The target is a polyketide cyclase from a BD1-7 clade bacterium.

Target sequence: MSFTIVHQTDLNCSAETLWNVLSDLEQYPQWNPFVEYCESTKKPGDPIKMKVRIFPMFAQPQTEVIKENEPLKKFSYCMKPLPLGLLSSYRYHQIDTLDDGTIHYTSSFELKGPFSHIVKALMGGLLKKGFTGMFEGATQRALNMAAK

Starting binder sequence: MKKKKTKTAKIVIINKKGEVDEMSIPVKNEKEAKELYETIVSLAEKFKQEPKTVSLYFNGKPVAKITVTPKGKKVKLNKKEKKFLNFLFQNAAH

Here is the predicted structure of the unmutated complex.
């Protein structure tokens, strides 16, 4: 049982340009309407501490664990799973370099377990709006940086 | 006393388009199932989304059903609702 949100696009920028946007966590408040605060060493196994604007009325504190940090390729994290497989998450950004030096960017969020459908029913639209805003913010910032 | 089997709460949420989201989880008793249901109903009222029908089944038997209409944006969350969200997001507010 799962709930997944995926965005993807080709971008006319280098992998390094987008990677710098995604990995510079201190700058998230400048472009990211969804993750308003973000702090981590980015080392696999270390925490990533966020404030996430799922609900319009407040930013939800969220601490997850870094899974992958593969420079220019993949950045990911997940919640600590609830017991008995009740709920787990996997969030990743993936950058694939194309033959012409531009990139294909995939942004994915997945919830698994029985609670995933309750989360979908209660706040799925808010989550989709938030992840869309983050995706559009990151891509626009990367394109702006590449044009300079 | 008879050895009990796993007791199950099933919560079914249906939107206006007829799309179904459902969850079945083990619970200790019907009271726990109802408490979970009431929290989910209250959250459904407080989030600005579409109207939804929320049903509770305990061990396959219908227990409750309500159609909820979302309230305005500035509805405050109560302690149970905050605890439930913190549980889901693993933000242990201890």
């Amino acid at each position: 049982m799962s709930f997944t949100i995926v965005h993807q696009t080709d971008l006319n920028c280098s992998a390094e340009t987008l990677w710098n946007v995604l990995s510079d966590l201190e700058q998230y408040p400048q472009w990211n309407p969804f993750v308003e605060y973000c702090e981590s060493t980015k080392k696999p196994g270390d925490p990533i501490k966020m404030k996430v604007r799922i609900f319009p009325m407040f930013a939800q504190p969220q601490t997850e664990v870094i899974k992958e940090n593969e420079p220019l390729k993949k950045f990911s994290y997940c919640m600590k799973p609830l017991p008995l497989g009740l709920l787990s998450s996997y969030r990743y950004h993936q950058i694939d370099t194309l033959d012409d030096g531009t990139i294909h960017y995939t942004s994915s969020f997945e919830l698994k377990g029985p609670f995933s459908h309750i989360v979908k029913a209660l706040m799925g639209g808010l989550l989709k709006k938030g992840f869309t805003g983050m995706f559009e913010g990151a891509t626009q910032r990367a394109l702006n940086m590449a044009a300079k | 006393m008879k050895k009990k089997k796993t007791k199950t709460a099933k919560i079914v949420i249906i939107n206006k388009k007829g799309e179904v989201d459902e969850m079945s989880i083990p619970v200790k008793n019907e009271k726990e199932a109802k408490e979970l249901y009431e929290t989910i109903v209250s959250l459904a009222e407080k989030f600005k989304q579409e109207p939804k029908t929320v049903s509770l089944y305990f061990n396959g038997k219908p227990v409750a059903k309500i159609t909820v209409t979302p309230k305005g944006k500035k509805v405050k969350l109560n302690k149970k609702e905050k605890k439930f969200l913190n549980f889901l997001f693993q933000n242990a507010a201890h």

Every structure and binding effect described here is a computed prediction, not a measurement.

The first design changes the binder's Phe47 to Leu, Lys74 to Gly and Lys82 to Gln, which I read as a predicted gain for binding. Phe47, in the first helix, lies against the target's Phe55, Leu122 and Met123; the smaller Leu keeps only Phe55. Position 74, in a loop, has no lasting target contact either way, while Gln82 in the second helix now grazes the target's Phe58 and Gln60. These contacts do not clearly explain the gain. This design becomes the parent sequence, on which further substitutions are made.

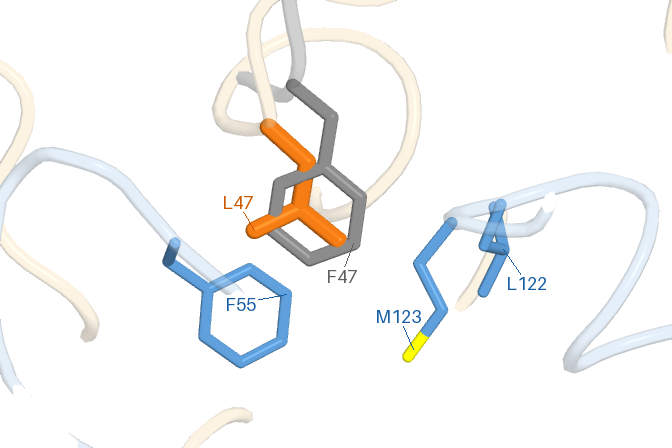
Phe47 to Leu beside the target's Phe55, Leu122 and Met123, with the old side chain gray, the new one orange and target residues blue. These views use one predicted model apiece and draw its polar contacts as dashes; the text follows the consensus of the predictions, so the two can differ.

In this binder, Asp21 to Tyr with Gln90 to Leu sharply reduces predicted binding. Asp21, on the second strand, forms a salt bridge with the target's Lys120. Tyr still lies against the target's His117, Lys120 and Ala121, but has no charge to offer, a plausible cost. Loop residue 90 shifts from the target's Leu82 to Pro61 and Gln62, and several hydrophobic contacts elsewhere disappear. The parent sequence stays.

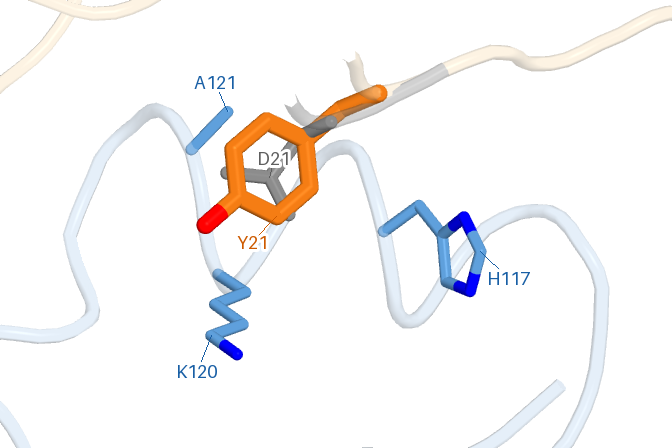
Asp21 to Tyr beside the target's His117, Lys120 and Ala121.

Met23 to Gly, Phe84 to Tyr and Asn91 to Gln, compared with the parent sequence, produce looser predicted binding. Met23, on the second strand, covers the target's Pro114, Phe115 and Ile118, whereas Gly only skims Pro114 and Ile118. Tyr84 retains the contact with the target's Phe115. Loop residue 91 keeps its hydrogen bond to the target's Pro61 backbone but no longer nestles against that residue. We cannot apportion the loss, and none is retained.

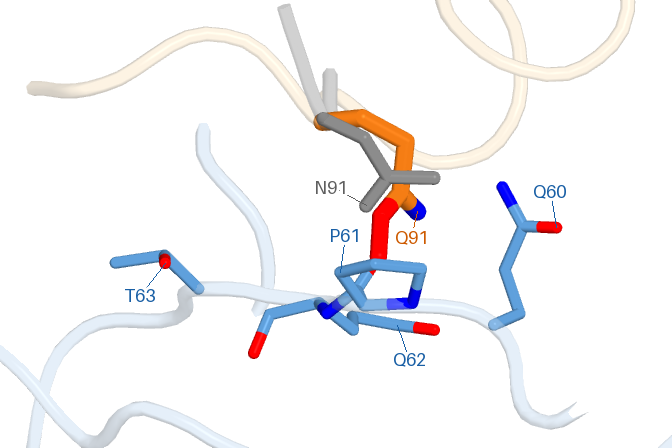
Asn91 to Gln beside the target's Gln60, Pro61, Gln62 and Thr63.

If Asp21 to Leu, Leu43 to Gln and Ala44 to Arg are introduced, the predicted verdict is severe impairment. No reliable complex emerges, so we reason from the old contacts. Leu21 cannot pair with the target's Lys120. Positions 43 and 44, in the first helix, face the target's Leu122, a nonpolar partner probably ill suited to Gln and Arg. We keep the parent sequence.

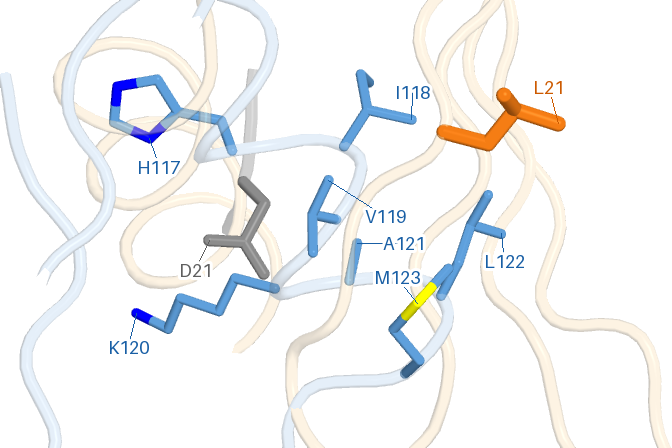
Asp21 to Leu, laid onto the earlier design's pose, beside target residues His117 to Met123.

At first pass, Ile13 to Phe with Met23 to Glu seems to hurt predicted binding badly. Position 13, on the first strand, touches the target's Ala121 with either side chain. Glu23 gives up the target's Phe115 and sits among its Met1, Pro114, His117 and Ile118. A carboxylate in such largely nonpolar surroundings may be costly, and the bulkier Phe13 may contribute too. Both are dropped.

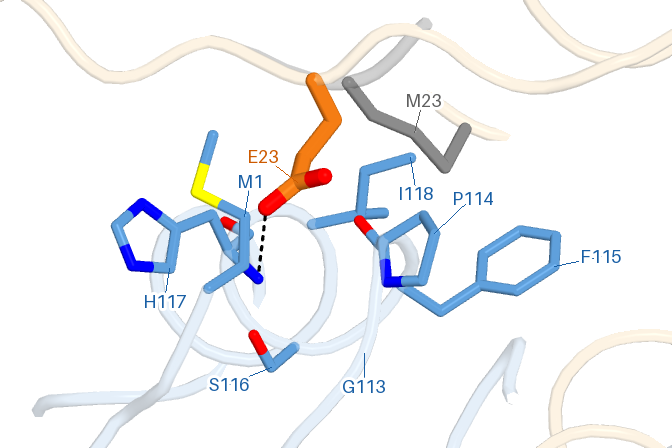
Met23 to Glu beside the target's Met1, Pro114, Phe115, His117 and Ile118.

Predicted binding after Asp21 to Met and Asn86 to Ile is greatly reduced, and the binder cannot be placed reliably. Asn86, in the second helix, only brushes the target's Gln60, while Asp21 supplies the salt bridge to its Lys120. Tyr, Leu and Met at position 21 all accompany large losses, so the charge probably matters, although each comes with other substitutions. The parent sequence stands.

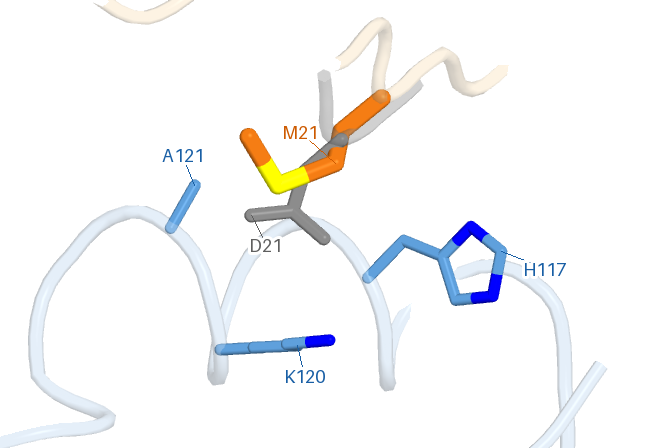
Asp21 to Met beside the target's His117, Lys120 and Ala121.

The way I see it, Leu47 to Met, Phe89 to Leu and His94 to Lys amount to a large predicted loss. Met47 extends beyond the target's Phe55 to Leu122 and Met123, and the terminal residue loses only a faint touch on the target's Thr63. Phe89, in the second helix, rests on the target's Gln62 and Met123 and makes a backbone hydrogen bond to Gln62; Leu keeps only Met123. The ring may help seat this end of the helix. Nothing carries forward.

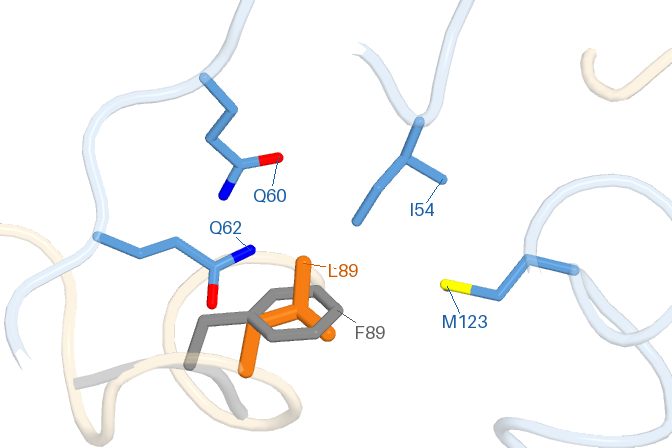
Phe89 to Leu beside the target's Ile54, Gln60, Gln62 and Met123.

In this binder, Leu43 to Ile, Lys48 to Val and Phe87 to Tyr boost predicted binding. Ile43 preserves the contact with the target's Leu122, which Val48 now skims where the loop lysine had no steady partner. Tyr87, in the second helix, keeps the target's Leu82 but leaves Phe115. Elsewhere, the binder's Leu47 reaches the target's Met123, and its Phe89 trades side-chain contact with the target's Gln62 for Leu87. A better overall hydrophobic fit is one possible explanation. All three enter the parent sequence.

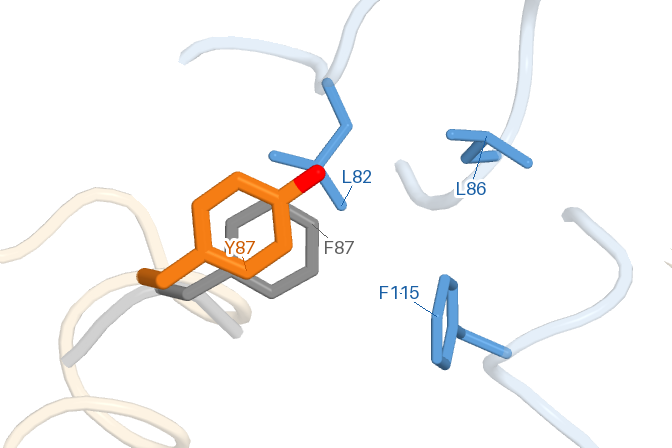
Phe87 to Tyr beside the target's Leu82, Leu86 and Phe115.

Against this parent sequence, Ala44 to Met with Gln90 to Trp produces much looser predicted binding. Despite its length, Met44 only grazes the target's Leu122, as Ala does. Gln90 lies along the target's Lys80 and Leu82, but Trp moves over to Pro61, Gln62 and Thr63. Binder contacts with the target's Ile118, Met123 and Phe55 are lost elsewhere, suggesting that the added bulk disturbs the fit. Neither is kept.

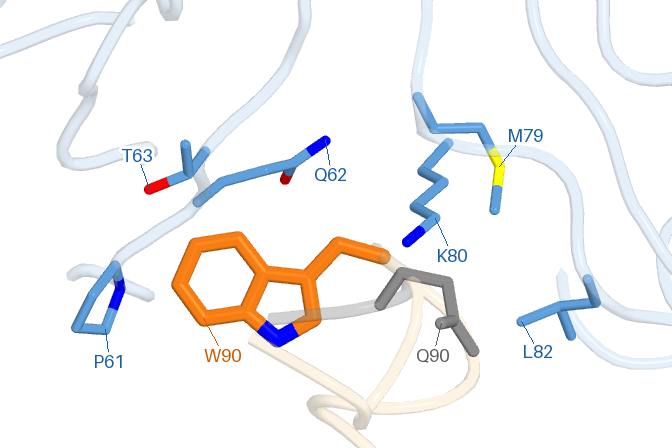
Gln90 to Trp beside the target's Pro61, Gln62, Thr63, Lys80 and Leu82.

If we introduce Leu47 to Phe, Gln82 to Lys and Tyr87 to Phe, all returns to starting residues, the predicted verdict is impairment. Phe47 touches the target's Phe55 but misses Met123. Lys82 loses the hydrogen bond that Gln now makes to the target's Gln60, and Phe87 regains the target's Phe115. The result supports Leu47, Gln82 and Tyr87 as a set, and they remain.

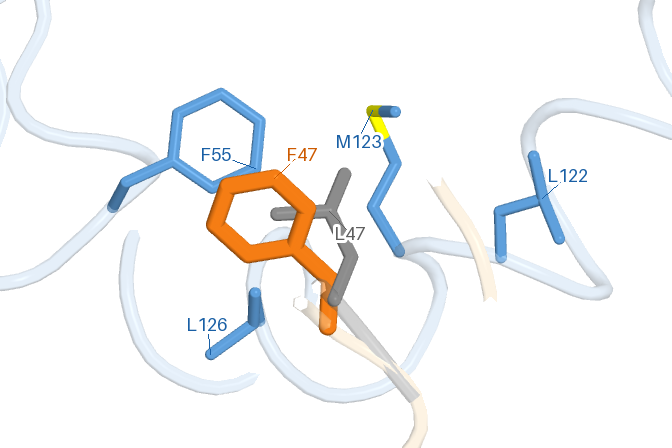
Leu47 to Phe beside the target's Phe55, Leu122, Met123 and Leu126.

On a quick look, Met23 to Gly with Ile25 to Val seems to help predicted binding. Gly23 again gives up most of methionine's contact. Val25, on the same strand, keeps the target's Phe115 and exchanges Pro114 for Leu86. The binder's Asp21 gains a hydrogen bond to the target's His117, and its Ile40 reaches the target's Leu122. Smaller side chains may let the strand settle differently, but Gly23 also appears in an earlier loss, so context evidently matters. This becomes the parent sequence.

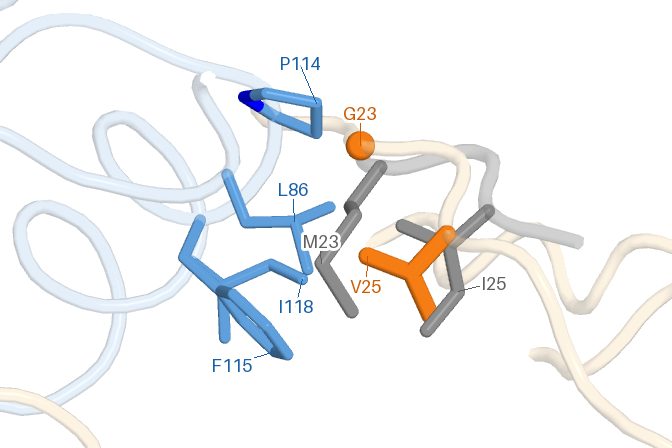
Ile25 to Val and Met23 to Gly beside the target's Leu86, Pro114, Phe115 and Ile118.

With Ala44 to Val and Lys52 to Met, predicted binding falls steeply, leaving no trustworthy arrangement of the two proteins. Lys52, on the third strand, hydrogen-bonds to the backbone of the target's Ala121, a role the Met side chain cannot take over. Val also adds bulk close to the target's Leu122. Either could be responsible, and both are discarded.

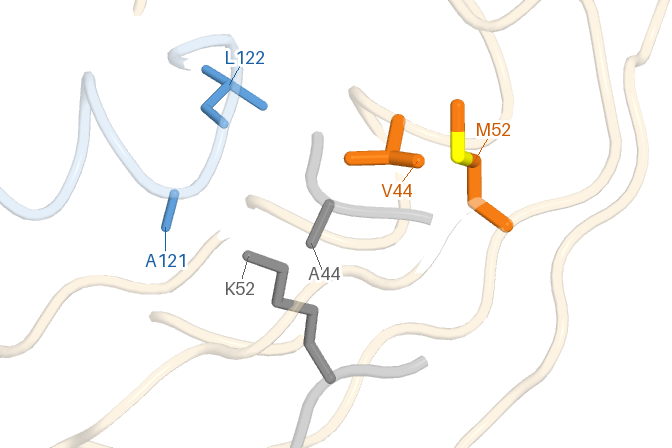
Ala44 to Val and Lys52 to Met beside the target's Ala121 and Leu122.

I read Ile11 to Leu, Ile40 to Lys and Ala44 to Leu as a major predicted loss, with no dependable complex. In the parent sequence, Ile11 on the first strand and Ile40 on the first helix both meet the target's Ile118, and Ile40 also touches Leu122. Lys would bring a charge into this greasy patch. Arg, Met, Val and Leu at position 44 all accompany large losses, hinting at limited room. The parent sequence is unchanged.

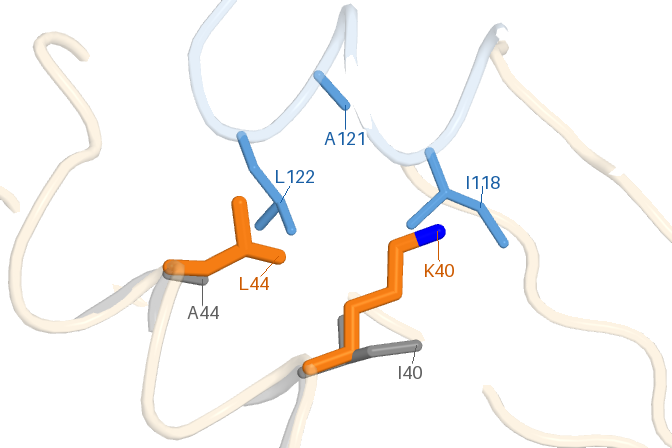
Ile40 to Lys and Ala44 to Leu, laid onto the earlier design's pose, beside the target's Ile118, Ala121 and Leu122.

In this binder, Pro26 to Ala with Tyr87 to Phe greatly reduces predicted binding. Pro26, on the second strand, lightly touches the target's Leu84 and Leu86; Ala does not. Phe87 meets the target's Leu82 just as Tyr does. Farther off, the binder's Leu36 and Ile43 lose the target's Phe115 and Leu122, respectively. These changes hardly explain so large a drop, though proline's rigidity may matter. Pro26 and Tyr87 stay.

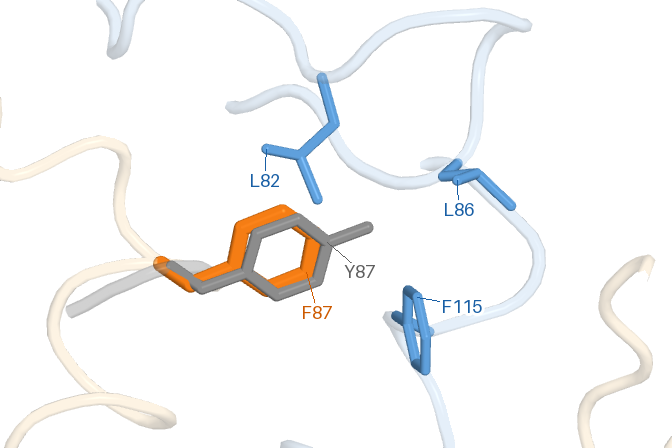
Tyr87 to Phe beside the target's Leu82, Leu86 and Phe115.

Ile13 to Tyr, Tyr87 to Leu and Leu88 to Tyr, compared with the parent sequence, produce far looser predicted binding and no credible placement. The binder's Ile13 normally fits against the target's Ile118 and Ala121, its Tyr87 against Leu82, and its Leu88 against the target's Leu87 and Phe115. Tyrosines at 13 and 88 may be too large or polar for these sites, while Leu87 in the binder lacks the ring. None is adopted.

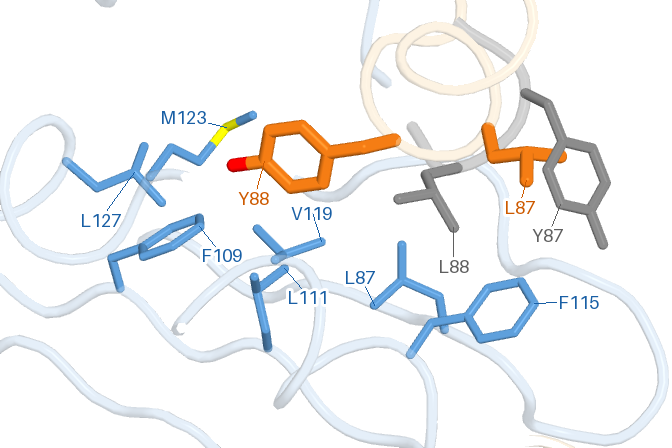
Leu88 to Tyr and Tyr87 to Leu beside the target's Leu87, Leu111, Phe115 and Val119.

If Ile11 to Met, Ile13 to Val and Ile40 to Leu are introduced, the predicted verdict is strong impairment. All three stay hydrophobic, yet Met11 only skims the target's Ile118, Val13 loses it and keeps Ala121, and Leu40 holds Ile118 but loses Leu122. The binder's Ile43 also leaves Leu122. This target helix apparently demands the proper shape as well as nonpolar character. The isoleucines remain.

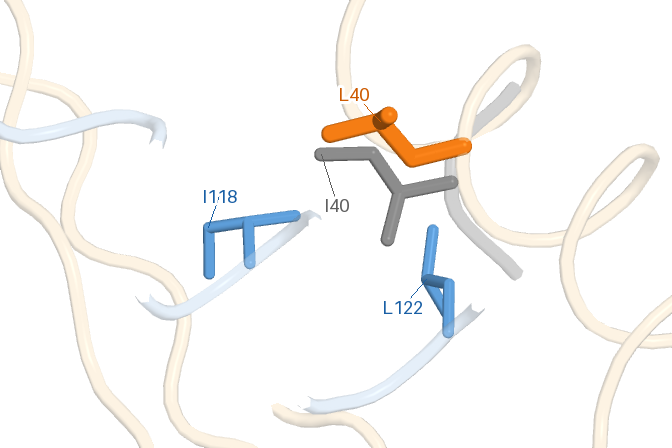
Ile40 to Leu beside the target's Ile118 and Leu122.

At first pass, Val75 to Gly with Gln90 to Leu seems to hurt predicted binding. Loop residue Val75 touches the target's Phe55, and Gly forfeits that contact. Leu90 spreads over the target's Met79, Lys80, Pro81 and Leu82, more than Gln covers, but the binder's Phe89 loses its backbone hydrogen bond to the target's Gln62. The wider contact apparently does not compensate, and we keep the parent sequence.

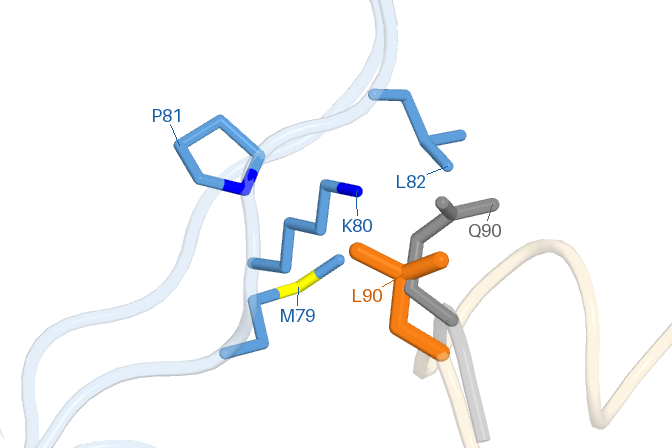
Gln90 to Leu beside the target's Met79, Lys80, Pro81 and Leu82.

The best design overall is the one that introduces Gly23 and Val25, carrying Ile43, Leu47, Val48, Gly74, Gln82 and Tyr87 from earlier designs. It is predicted to bind far better than the starting binder, with a confidently modelled interface.

Final binder sequence: MKKKKTKTAKIVIINKKGEVDEGSVPVKNEKEAKELYETIVSIAEKLVQEPKTVSLYFNGKPVAKITVTPKGKGVKLNKKEQKFLNYLFQNAAH

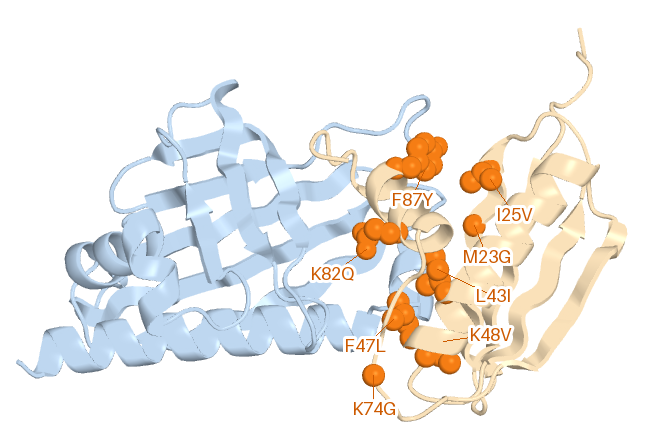
The whole final complex, with the target pale blue, the binder pale orange and side chains that differ from the start as orange spheres.

What does this target want? Since substitutions always come in groups, preferences at single positions are inferences. The predictions favor closely fitted aliphatic side chains along the target's helical stretch from Phe115 to Leu122: Ile at binder positions 11, 13, 40 and 43, Val25 and Leu36, with a small Ala44 and, alongside Val25, Gly23. The target's Phe55 takes the binder's Leu47, Val75, Leu77 and Leu85. In the second helix, the favored binder residues are Tyr87 against the target's Leu82, Leu88 against its Phe115, and Phe89 against its Leu87, Leu111 and Val119.

The predictions also favor specific polar partners: binder Asp21 for the target's Lys120 and His117, Lys52 for the Ala121 backbone, Gln82 for Gln60, and Asn91 for the Pro61 backbone, with Gln90 beside the target's Lys80 and Leu82. They argue against removing the charge at binder position 21, placing charges at 23 or 40, enlarging 44, putting aromatics at 13, or making 90 hydrophobic. Even conservative hydrophobic swaps can accompany large predicted losses, and broader contact alone does not ensure a predicted gain.